Engineer: The target is an anti-anti-sigma factor from Williamsia, possibly one domain of it. The site spans a helix and a neighbouring strand, and the binder is a nanobody.

Target: MTSDLLPTNADSRQTASFHPAKWAFSVSVDAVTDRHALVRVHGDVDMLTSPRLLACINDAIVGYSEVTVDLSDVNFFSCAAAEIILAAYTRRPEGFRILAPSRAARRVLDLFENDRLFYDIGLESRP

Starting nanobody: QVQLQESGGGLVQAGGSLRLSCAASERLSSDSAVGWFRQGPGKEREFAAAITLRYGILYYADSVKGRFTISRDNDKNTVYLQMNSLKPDDTAVYYCAAVLKYIPGRAMREETYKYWGQGTQVTVSS

Analyst: Every structure and binding outcome here is a computer prediction, not a measurement. Residues are numbered sequentially along each chain, with no antibody scheme.

Engineer: The first round is M108->Y in CDR3, where methionine rests against target V29, D30 and A31. Is it likely to strengthen binding?

Analyst: Yes, by a large predicted margin, so it becomes the baseline. Tyrosine lies against target A31 and hydrogen-bonds to the V29 and A31 backbone. The pose shifts, costing binder Y60 its backbone bond to target V29. A broad ring probably suits this strand.

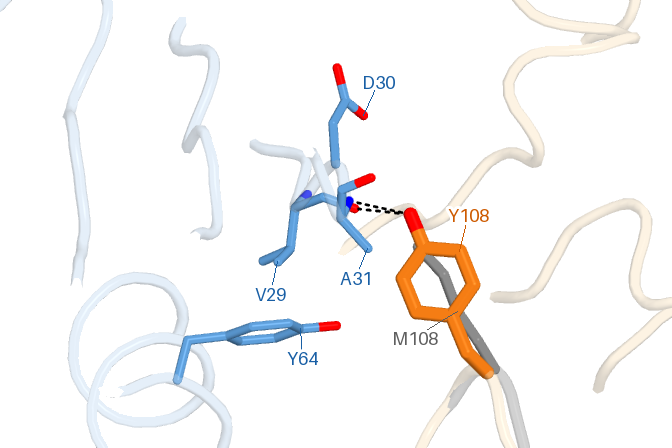
M108->Y beside target V29, D30 and A31, with the old side chain overlaid in gray, the new one orange and target residues blue. Here and below, any dashes link polar atoms that lie close in one sampled model; the text goes by what most predictions agree on, which may be fewer bonds.

Engineer: In CDR2, Y55 touches target P51, R52 and A55, and its backbone bonds to R52. Should I prioritize Y55->H?

Analyst: No particular reason; predicted binding is about unchanged, so tyrosine stays. Histidine keeps all but the P51 contact, suggesting a smaller ring suffices.

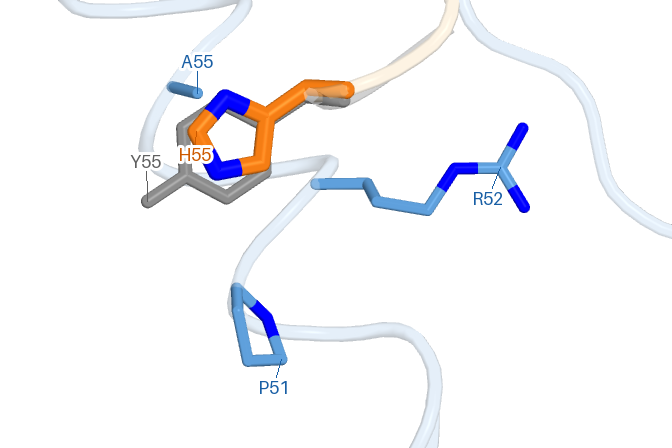
Y55->H beside target P51, R52 and A55.

Engineer: The backbone of G105 in CDR3 hydrogen-bonds to target D59. Is binding preserved, improved or reduced following G105->A?

Analyst: Reduced, in the prediction. The bond survives, but the pose moves and binder Y102 stops packing against target D59. There may be little room for a methyl group.

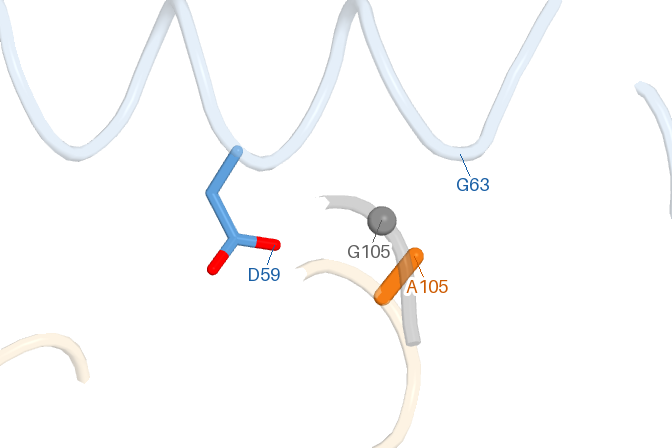
G105->A near target D59 and G63.

Engineer: Does G105->S, at that same backbone contact, make the association less stable?

Analyst: Yes, it is predicted to be far less stable. The bond again remains, but binder Y102 and Y55 lose their packing against target D59 and P51, respectively. Even a small polar side chain seems to displace the binder.

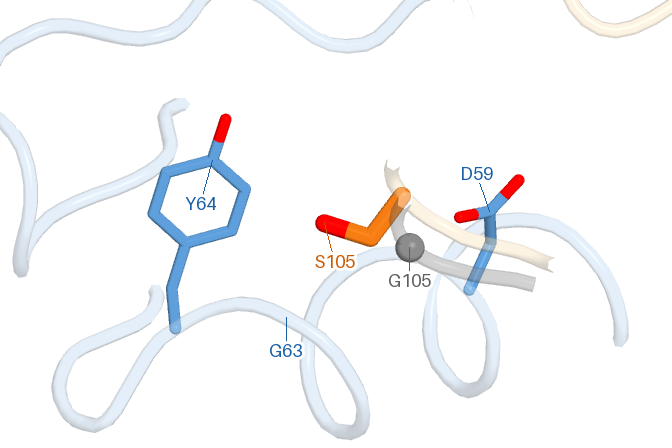
G105->S near target D59, G63 and Y64.

Engineer: Binder Y59 in CDR2 sits against target V29 and hydrogen-bonds to target D59. Is binding preserved with Y59->M?

Analyst: No, predicted binding drops sharply. The binder cannot be placed reliably, so the new contacts are unknown. Flexible methionine may be a poor substitute for a flat ring.

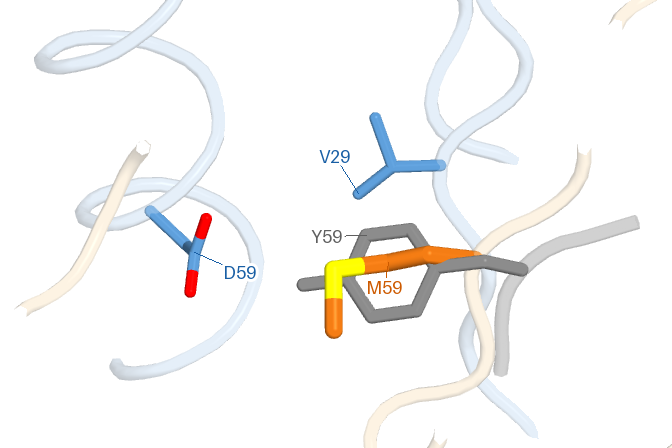
Y59->M with target V29 and D59.

Engineer: G56 in CDR2 only grazes target V27 and R52. Is binding impaired by G56->D?

Analyst: No, it is predicted to hold, and the baseline stands. Aspartate also just brushes those residues, perhaps being too short to pair its charge with R52.

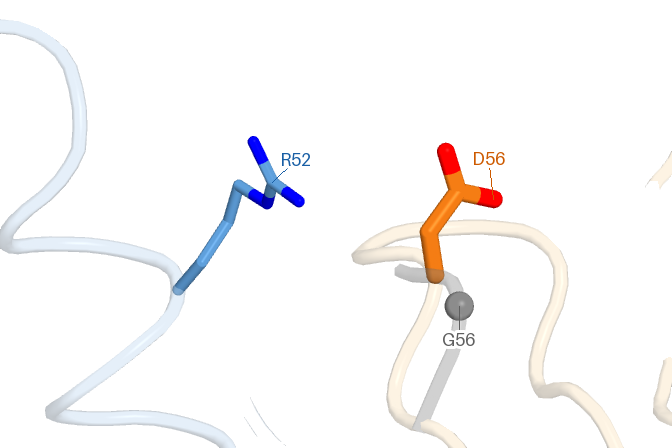
G56->D near target R52.

Engineer: P104 in CDR3 leans on target D59. Is P104->Q likely to strengthen binding?

Analyst: No, it is expected to weaken it greatly. Glutamine touches target D59 and V62, and binder Y60 meets target S28, but binder Y55 loses its backbone bond to target R52. Proline's rigidity may matter more than added contacts.

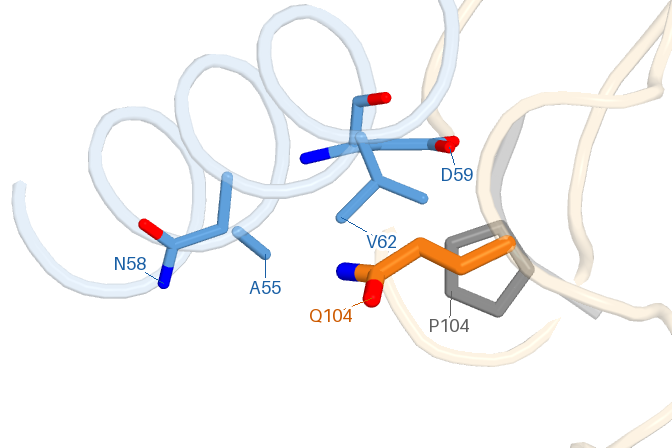
P104->Q with target A55, N58, D59 and V62.

Engineer: Back at G105 and its backbone bond to target D59, should I prioritize G105->L?

Analyst: No; predicted binding falls steeply, and no dependable pose emerges. Together with alanine and serine, this suggests the loop needs glycine's small size or backbone freedom.

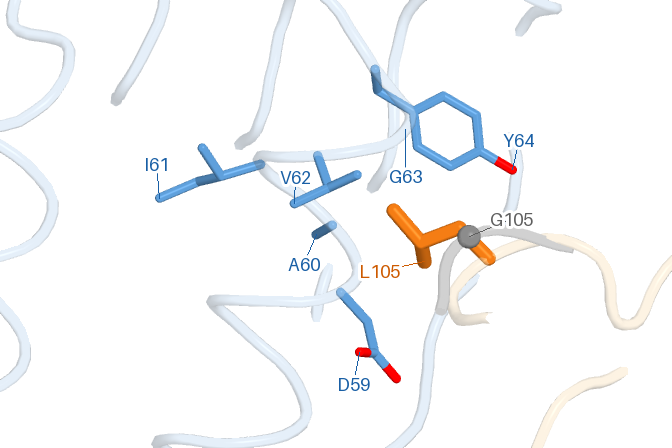
G105->L beside target residues D59 through Y64.

Engineer: R54 in CDR2 has no consistent contact with the target. Does R54->I preserve, improve or reduce binding?

Analyst: It greatly reduces predicted binding and leaves the binder's placement uncertain. Direct contacts don't explain this, though arginine might support the loop's shape.

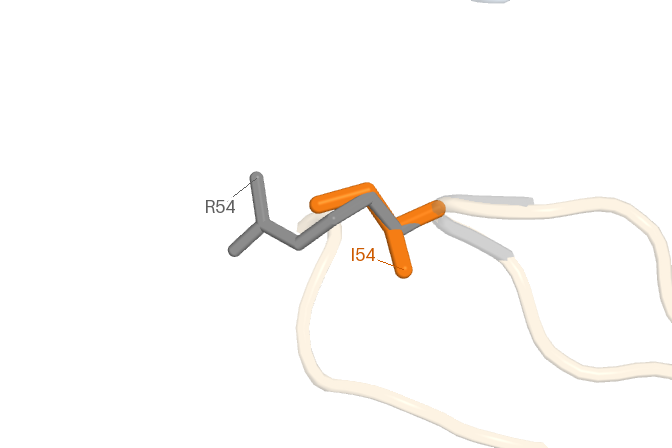
R54->I overlaid on the earlier pose, with no target residue near enough to draw.

Engineer: Does G56->E, replacing the glycine that skims target V27 and R52, make the association less stable?

Analyst: No, the modelled association becomes more stable, and this mutation joins Y108 in the baseline. The pose adjusts and glutamate forms a salt bridge with target R52. One more methylene than aspartate probably supplies the reach.

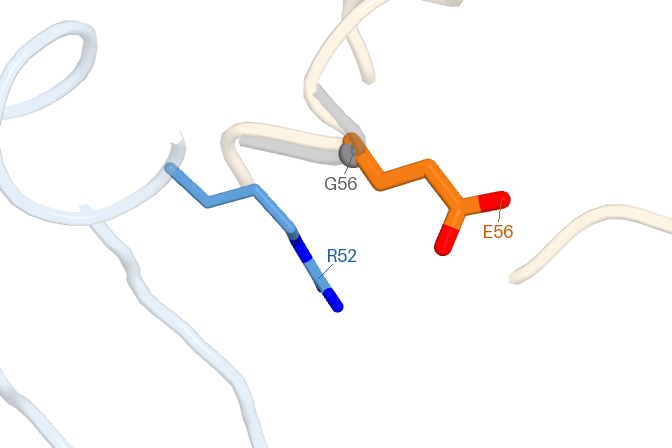
G56->E near target R52.

Engineer: Y102 in CDR3 both presses against target D59 and hydrogen-bonds to it. Is binding preserved with Y102->S?

Analyst: No, it is predicted to fall. Serine makes no lasting target contact, although binder P104 picks up target V62. The hydroxyl probably cannot reach without the ring.

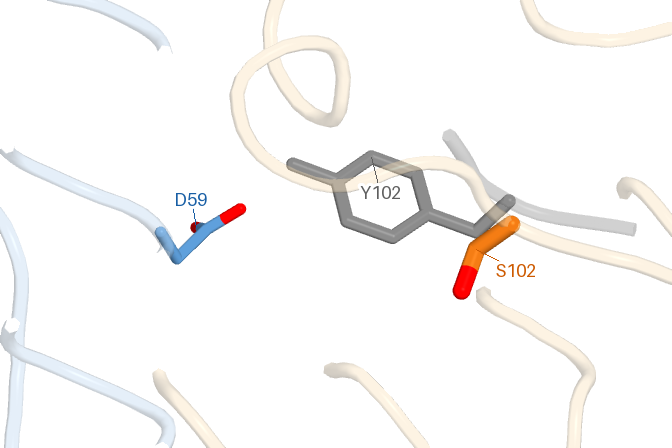
Y102->S near target D59.

Engineer: Binder Y108 touches target A31 and bonds to the V29 and A31 backbone. Is binding impaired by Y108->F?

Analyst: No, predicted binding is preserved, though the baseline keeps tyrosine. Phenylalanine covers target V29, D30 and A31 without those hydrogen bonds, so the first round's gain probably owes more to the ring than to the hydroxyl.

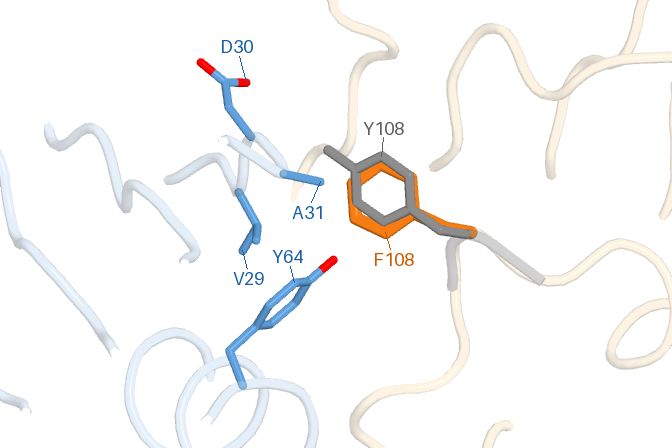
Y108->F beside target V29, D30 and A31.

Engineer: Binder Y55 lies against target P51, R52 and A55. Is Y55->E likely to strengthen binding?

Analyst: No, the prediction is much weaker binding. Glutamate loses P51 but keeps the other contacts, and binder Y60 regains its backbone bond to target V29. Histidine loses P51 harmlessly, so contacts alone don't explain the drop. This position may need a ring, or dislike a negative charge beside binder E56.

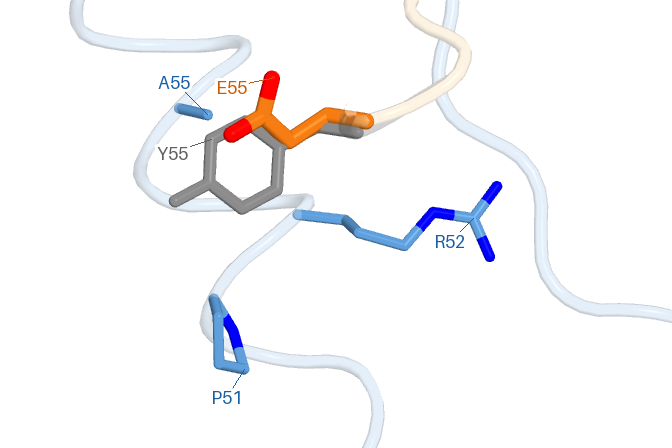
Y55->E beside target P51, R52 and A55.

Engineer: Binder Y59 now nestles against target V29 and D59, hydrogen-bonding to the latter. Should I prioritize Y59->F?

Analyst: Yes; predicted binding rises, and F59 enters the baseline. Phenylalanine keeps both packing contacts without the hydrogen bond. Given the methionine result, the ring probably does the work, while the hydroxyl may not repay the cost of shedding water.

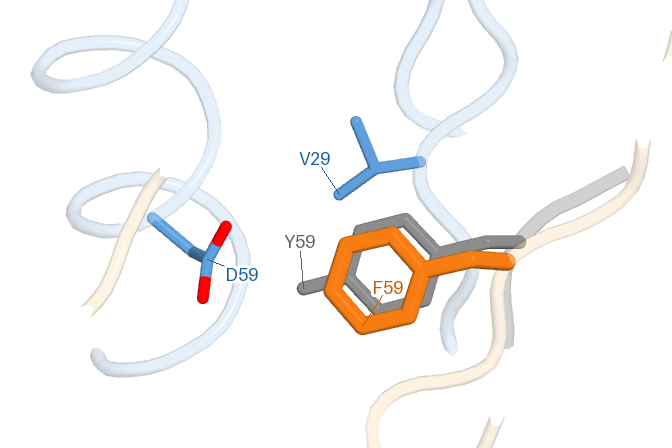
Y59->F with target V29 and D59.

Engineer: I57 in CDR2 sits on A55 and C56 of the target helix. Is binding preserved, improved or reduced following I57->R?

Analyst: Heavily reduced in the prediction, with no trustworthy arrangement of the complex. A long, charged side chain probably fits this largely nonpolar patch badly.

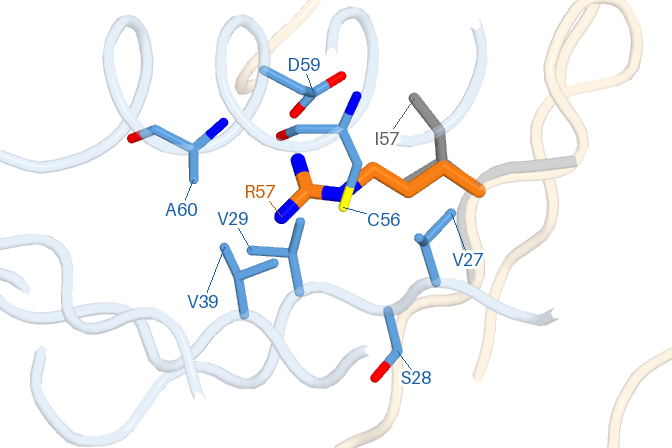
I57->R overlaid on the earlier pose, near target V27, V29, C56 and D59.

Engineer: Does Y102->I, replacing the tyrosine that touches and bonds to target D59, destabilize the association?

Analyst: Yes, severely, according to the prediction, and the pose is unresolved. Since serine also does worse, neither a small polar group nor branched nonpolar bulk seems to replace tyrosine.

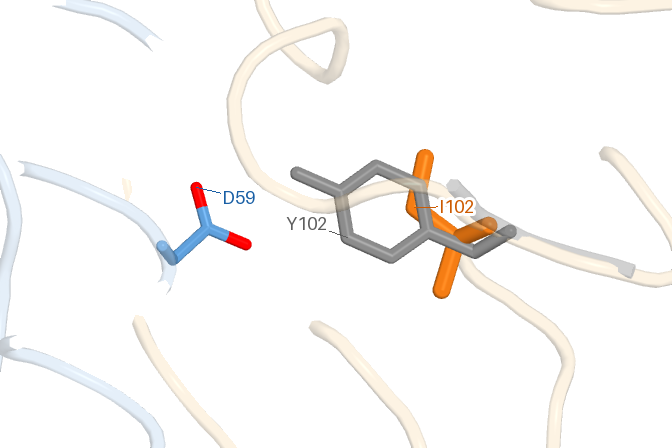
Y102->I overlaid on the earlier pose, near target D59.

Engineer: L58 in CDR2 pairs backbone to backbone with target V27 and V29, and touches V27 and S28. Is binding preserved with L58->H?

Analyst: Yes, predicted binding is essentially preserved, and leucine stays. Histidine keeps the backbone bonds and the S28 contact but no longer packs against V27, while binder Y60 also reaches target S28. The pairing probably matters more than the side chain.

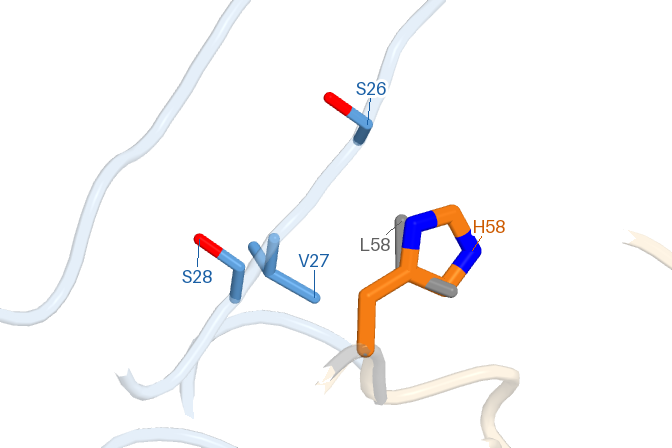
L58->H beside target S26, V27 and S28.

Engineer: Which design comes out best overall?

Analyst: The one carrying M108->Y, G56->E and Y59->F. It is predicted to bind far better than the start, with a confidently modelled interface.

Final nanobody: QVQLQESGGGLVQAGGSLRLSCAASERLSSDSAVGWFRQGPGKEREFAAAITLRYEILFYADSVKGRFTISRDNDKNTVYLQMNSLKPDDTAVYYCAAVLKYIPGRAYREETYKYWGQGTQVTVSS

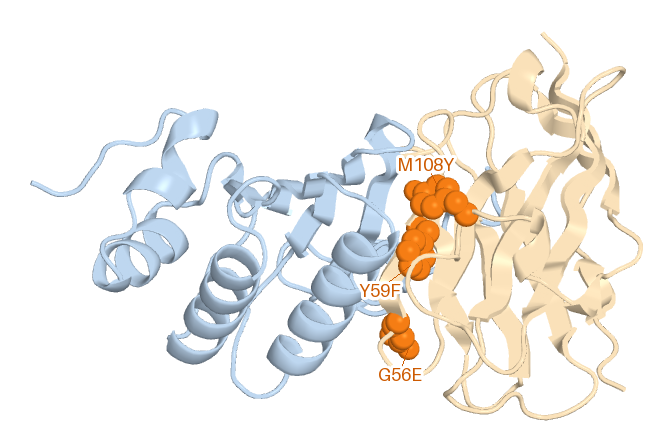
The final complex, with the target pale blue, the binder pale orange and the side chains changed from the start as orange spheres.

Engineer: So what does this target want from a binder?

Analyst: Along the target strand, the predictions favor backbone pairing through binder position 58, whether leucine or histidine, and an aromatic ring at 108. Phenylalanine at binder 59 spans strand and helix. Against the helix, they favor a ring at binder 55, nonpolar isoleucine at 57, and glutamate at 56, long enough to reach target R52. Around target D59, they favor keeping binder Y102, P104 and G105.

They argue against adding a side chain at binder 105, removing the rings at 59 or 102, and placing glutamate at 55 or arginine at 57. They also favor retaining binder R54, despite its lack of steady target contact.